Substitutions in a minibinder against a Desulfoluna SCP-2 family protein

The starting design is a helical minibinder of 74 residues, modelled against a mostly helical face of an SCP-2 sterol transfer family protein from Desulfoluna. Every structure and outcome here comes from computation, with no assay behind it.

Target sequence: MNFFKRRLIEHRVKGAVGLINSRAMDLFLETLLSLMRFAFILDRDFRRNIEGFQGRYAFTSRDGRIAASALFDGSRMKVKNRAVDEADVTIVFKDGKALRRFLFSENPDIIKAILDNEISYTGNLNYLAKFAYMAKHLQLNFAS

Starting binder: MTYEEIMEELEKSKDPVVQIVYVFIEMMAGIFKKKKKRKKALSFLIKEAEKNIKNGKPYYKEFAKLLKLVLKNL

The binder's second helix lays Ile20, Phe24 and Met28 along a nonpolar stretch of the target that includes Leu27, Phe28, Leu32 and Leu35. Its third helix brings Ala41, Phe44 and Leu45 against the target surface from Thr31 to Ile41, and its fourth sets Tyr60 and Phe63 against target Leu27. Binder Glu11, Glu48 and Lys57 add salt bridges. Each candidate makes one substitution in the baseline, the best design so far, and is compared with it.

Candidate 1. I31G is predicted to be deleterious. Binder Ile31, in the second helix, only grazes target Leu35 and Leu138, yet with glycine the complex cannot be modelled reliably. Glycine offers no nonpolar side chain and favors helices poorly, and either could matter. Ile31 stays.

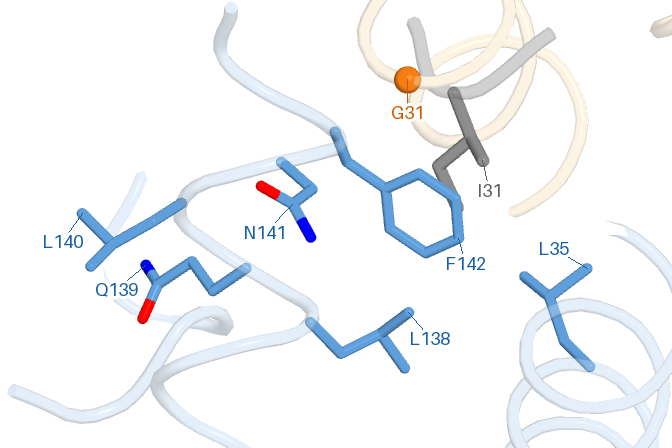
I31G near target Leu35, Leu138 and Phe142, with the old side chain in gray, the new in orange and target residues in blue. Each close-up shows one of several predicted models, with close polar atoms joined by dashes; the discussion ignores those that don't recur across predictions.

Candidate 2. A41D is predicted to be strongly deleterious. Binder Ala41, in the third helix, rests against target Phe38, and the aspartate variant has no dependable placement. A carboxylate pressed against an aromatic face would lose water without gaining a partner, which may explain the result. The baseline is unchanged.

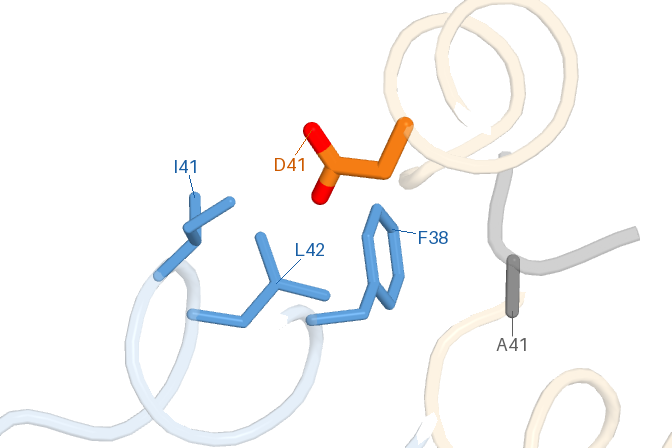
A41D beside target Phe38, Ile41 and Leu42, with the variant laid onto the earlier design's pose.

Candidate 3. For F63V, the predicted effect is strongly deleterious. The ring of binder Phe63 reaches from the fourth helix to target Leu27 and Thr31. With valine the binding mode becomes uncertain, probably because the short, branched side chain cannot fill the same space. Phe63 is kept.

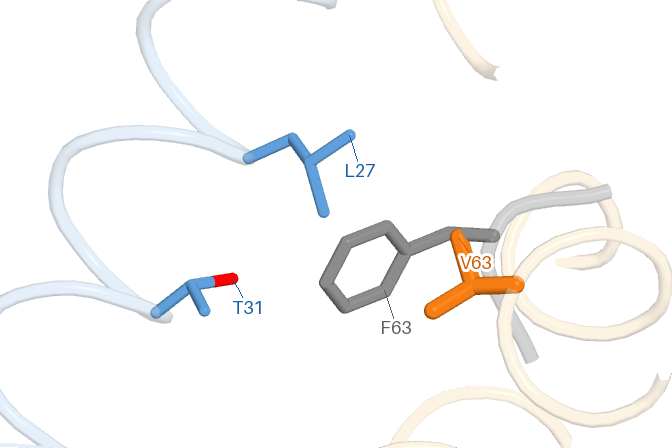
F63V with target Leu27 and Thr31.

Candidate 4. F24Y is predicted to be deleterious. Binder Phe24, in the second helix, nestles among target Phe28, Thr31, Leu32 and Leu35, whereas the tyrosine variant yields no trustworthy arrangement. This largely nonpolar pocket may lack both room and a hydrogen-bond partner for the hydroxyl. Phe24 remains.

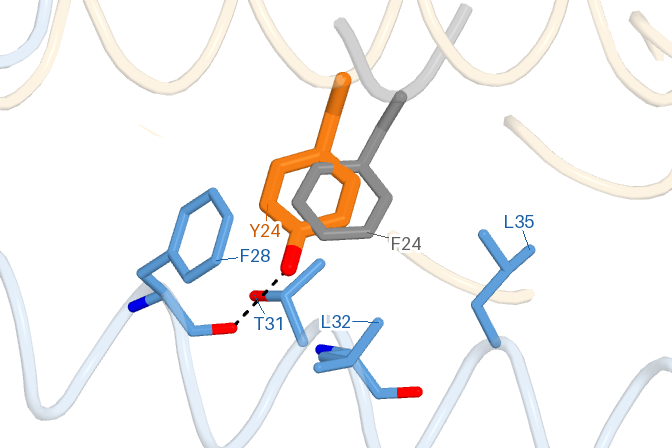
F24Y among target Phe28, Thr31, Leu32 and Leu35.

Candidate 5. I31L is predicted to be beneficial. Where isoleucine only brushes target Leu35 and Leu138, leucine settles against both and reaches Asn141. Leucine branches farther from the backbone and suits helices well, so a better fit plausibly outweighs the loss of the contacts that binder Glu11 and Tyr22 make with target Arg12. This candidate becomes the baseline.

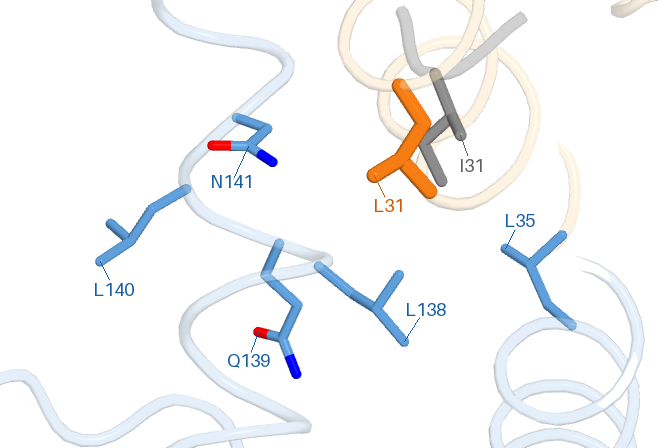
I31L with target Leu35, Leu138 and Asn141.

Candidate 6. A41W is predicted to have a strongly deleterious effect. Replacing the methyl group that meets target Phe38 with a bulky indole leaves the binder without a reliable position. Since aspartate also fares badly, the likely need is for a side chain that is both small and nonpolar. Ala41 stays.

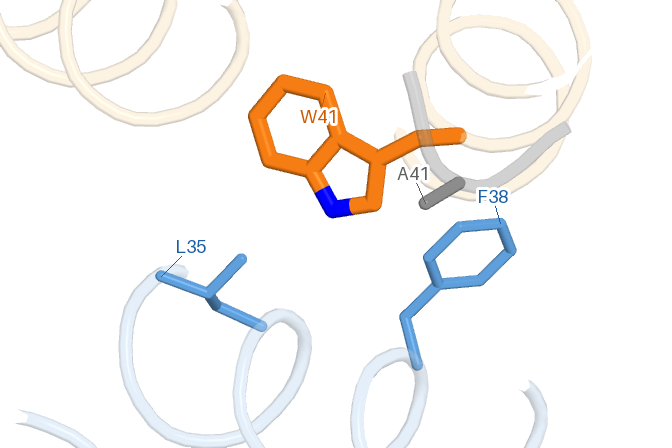
A41W beside target Leu35 and Phe38.

Candidate 7. P58E is predicted to be neutral. Neither proline nor glutamate at this binder loop position touches the target consistently, which may be why the new charge matters little. The binder shifts, and its Phe32 loses contact with target Leu42, at no evident cost. The substitution is not carried forward.

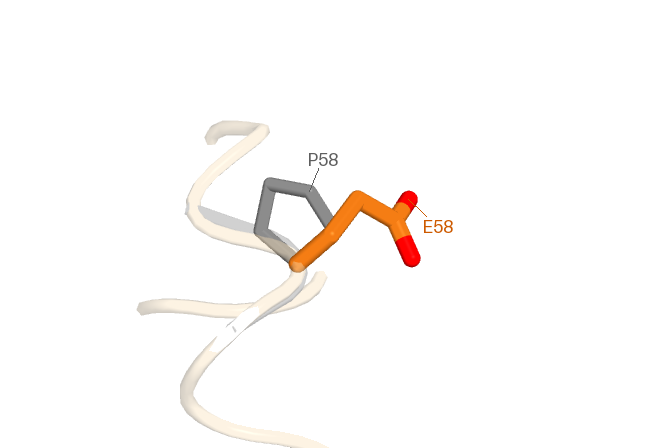
P58E, with the old binder laid onto the new pose and no target residue close enough to draw.

Candidate 8. F32Y is predicted to be strongly beneficial. In the loop after the binder's second helix, tyrosine lies against target Phe38 and Leu42 just as phenylalanine does, so the local contacts do not explain the gain. Elsewhere, binder Pro16 meets target Asn21, and binder Gln19 gains contact with target Leu19 and a hydrogen bond to the backbone of target Ile20. Binder Lys37 loosens from target Leu42, and binder Tyr59 loses its hydrogen bond to target Asp26. The hydroxyl may influence how the whole binder seats. The baseline now carries Leu31 and Tyr32.

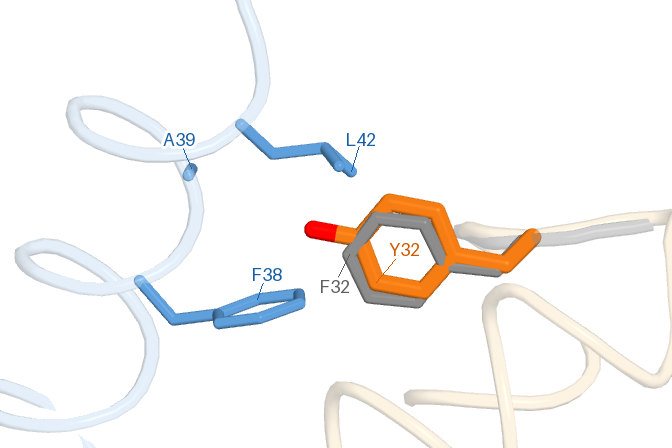
F32Y with target Phe38, Ala39 and Leu42, the old binder laid onto the new pose.

Candidate 9. The prediction for Y59Q is neutral. Binder Tyr59, in the loop before the fourth helix, leans on target Ala24, while glutamine only skims Asp26. Binder Gln19 also loses its hydrogen bond, and Asn52 and Lys57 fit less closely against target Asn81 and Glu30, respectively. The ring seems dispensable, but the baseline stands.

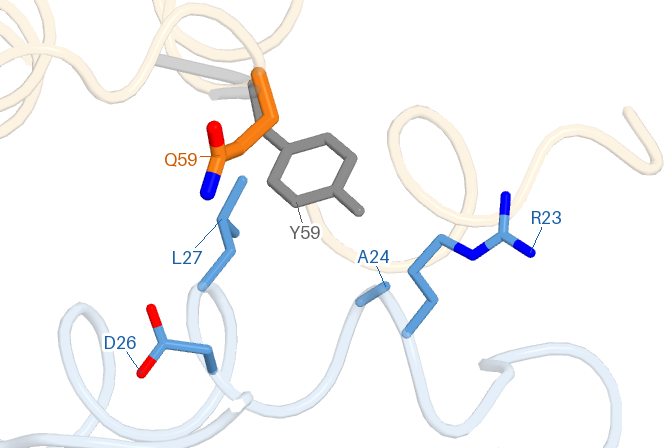
Y59Q near target Arg23, Ala24, Asp26 and Leu27.

Candidate 10. F44I is predicted to be strongly deleterious. From the third helix, binder Phe44 spreads across target Ser34, Arg37, Phe38 and Ile41. The isoleucine variant cannot be placed with confidence, suggesting that nonpolar character alone does not replace a broad, flat ring. Phe44 is retained.

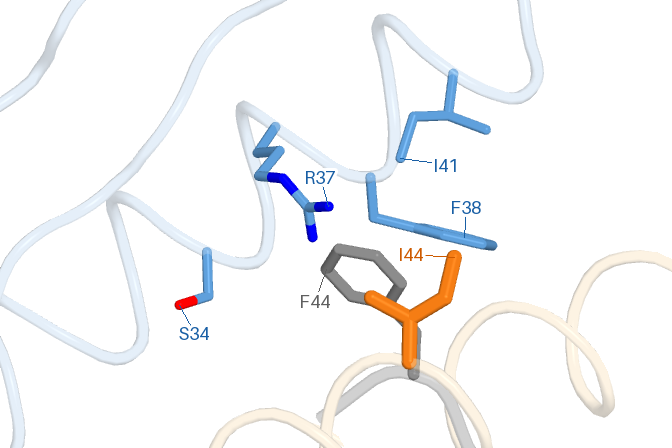
F44I with target Ser34, Arg37, Phe38 and Ile41.

Candidate 11. With F44R, the predicted effect is strongly deleterious. The model again finds no dependable complex once the ring is gone. Arginine has the reach, but would put a positive charge beside target Arg37 and nonpolar Phe38 and Ile41. Both variants point to a need for aromatic shape, and Phe44 stays.

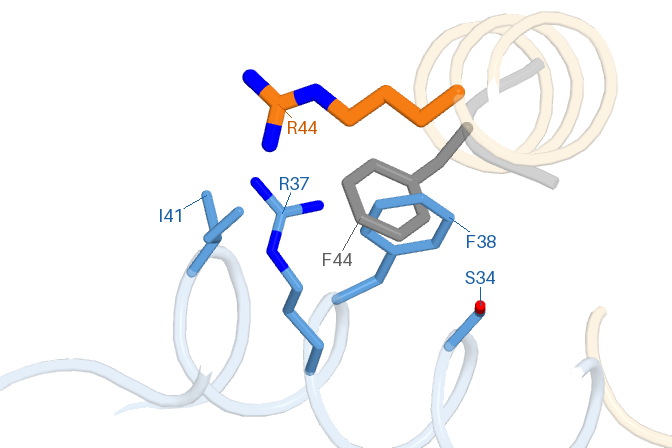
F44R with target Ser34, Arg37, Phe38 and Ile41.

Candidate 12. K37V is predicted to be neutral. Binder Lys37, in the third helix, has only glancing contact with target Phe38 and Leu42, while valine sits against Leu42. Binder Met28 gains contact with target Leu35, but binder Lys33 approaches the like charge of target Lys5, and the Gln19 hydrogen bond disappears. These changes may offset one another. Lys37 is kept.

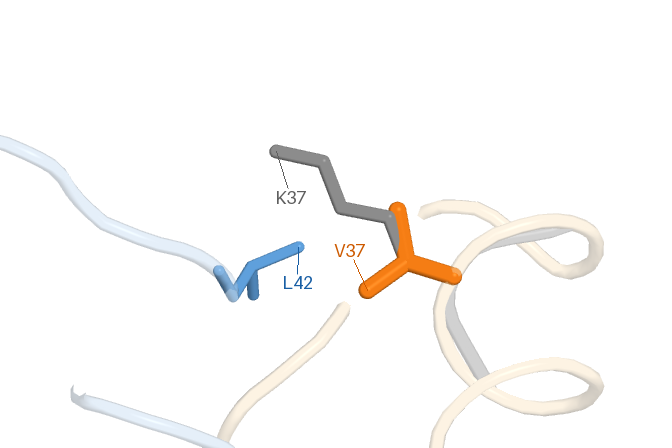
K37V beside target Leu42.

Candidate 13. P16I comes out as neutral in the prediction. Early in the second helix, proline's contact with target Asn21 gives way to isoleucine's with Ala24, and the binder shifts. Binder Tyr59 regains its hydrogen bond to target Asp26, while binder Gln19 and Ile20 lose contacts around target Leu19 and Ile20. This end of the interface appears to accept alternative arrangements. Pro16 remains.

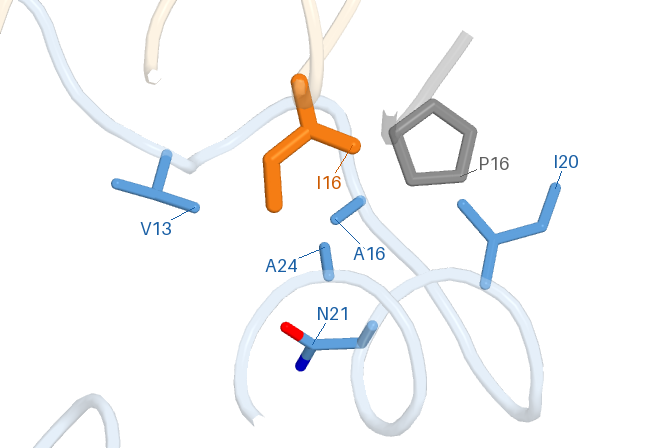
P16I near target Ala16, Ile20, Asn21 and Ala24.

Candidate 14. F63Y is predicted to be neutral. Tyrosine preserves the ring's contacts with target Leu27 and Thr31 and adds a hydrogen bond to Thr31, while binder Gln19 loses its own. Taken with the valine result, this suggests that the ring matters and the hydroxyl is optional. The baseline keeps Phe63.

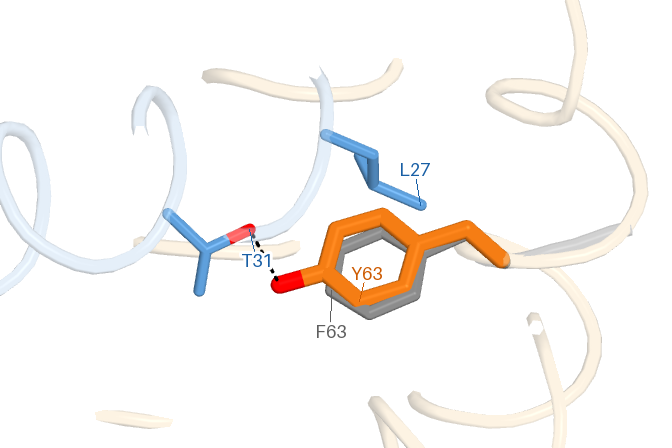
F63Y with target Leu27 and Thr31.

Candidate 15. K57N has a neutral predicted effect. Binder Lys57, in a loop, forms salt bridges with target Asp26 and Glu30 and hydrogen bonds to the backbone of Ala67 and Asn81. Asparagine instead lies against target Arg23 and hydrogen-bonds to its backbone and to Asp26. Binder Tyr59 gains a hydrogen bond to target Asn21, while binder Pro16, Gln19 and Ile20 lose contacts. One polar network seems able to replace another, and Lys57 stays.

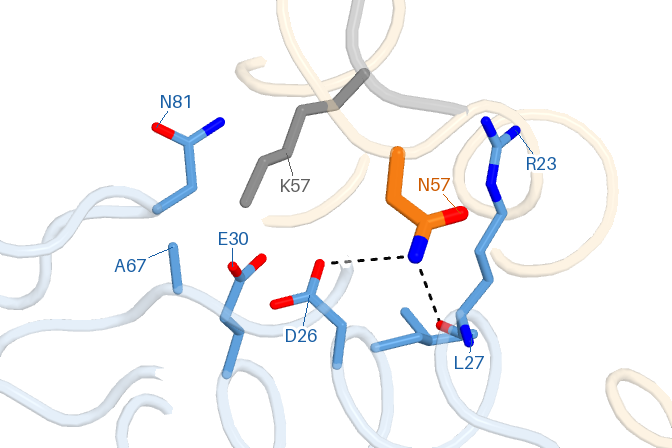
K57N with target Arg23, Asp26, Leu27, Glu30, Ala67 and Asn81.

Candidate 16. I20V is predicted to be neutral. In the binder's second helix, valine touches target Ile20, Ala24, Leu27 and Phe28, as isoleucine does, though the neighboring Gln19 hydrogen bond is lost. The smaller branched side chain apparently covers this nonpolar patch adequately. It is not adopted.

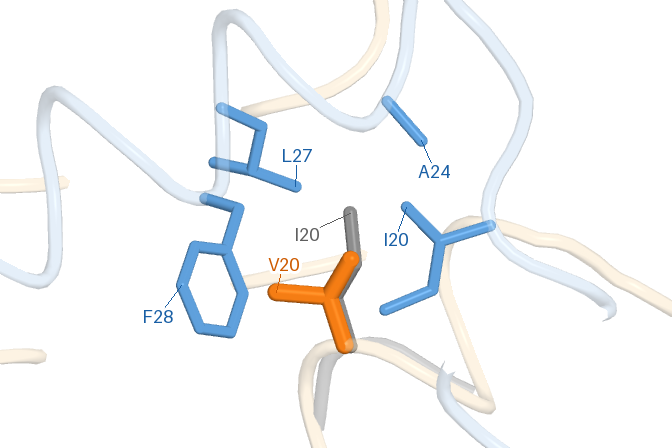
I20V among target Ile20, Ala24, Leu27 and Phe28.

Candidate 17. For Q19T, the predicted outcome is neutral. Binder Gln19, in the second helix, contacts target Leu19 and Ile20 and hydrogen-bonds to the latter's backbone. Threonine rests against target Ala16 and Ile20 without that bond. Because several neutral candidates lose it, the bond is unlikely to explain the gain from F32Y. The baseline is unchanged.

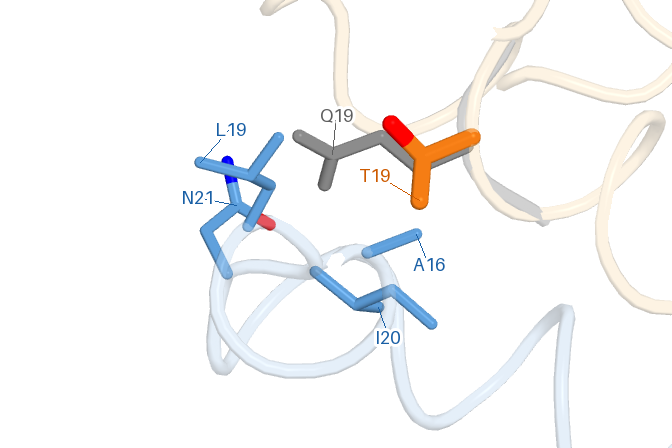
Q19T near target Ala16, Leu19, Ile20 and Asn21.

The best design overall is candidate 8, which carries I31L and F32Y. It is predicted to be a large improvement on the start, and its interface is modelled with confidence.

Final binder: MTYEEIMEELEKSKDPVVQIVYVFIEMMAGLYKKKKKRKKALSFLIKEAEKNIKNGKPYYKEFAKLLKLVLKNL

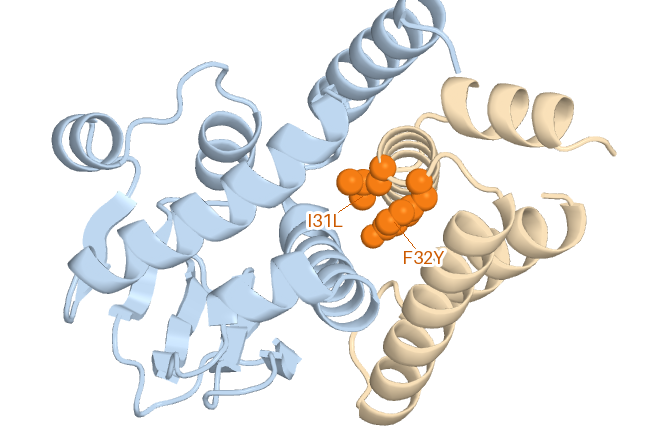
The final complex, with the target in pale blue, the binder in pale orange and the side chains that differ from the start as orange spheres.

Against this target, the predictions favor well-fitted nonpolar side chains along the helix running from target Leu27 to Leu42. On the binder, that means phenylalanine at 24 in the pocket around target Phe28 and Leu32, phenylalanine at 44 across target Ser34 to Ile41, and either phenylalanine or tyrosine at 63 against target Leu27 and Thr31. Small Ala41 suits the close approach to target Phe38. Leucine is preferred at binder position 31, near target Leu35, and tyrosine at 32, beside target Phe38 and Leu42, though the reason for tyrosine's advantage is unclear.

Binder positions 16, 19, 20, 37, 57, 58 and 59 each tolerate the one alternative tried, and new hydrogen bonds at 57 and 63 bring no predicted gain. The changes the predictions disfavor are glycine at 31, a hydroxyl on the ring at 24, charge or bulk at 41, and loss of the aromatic ring at 44 or 63.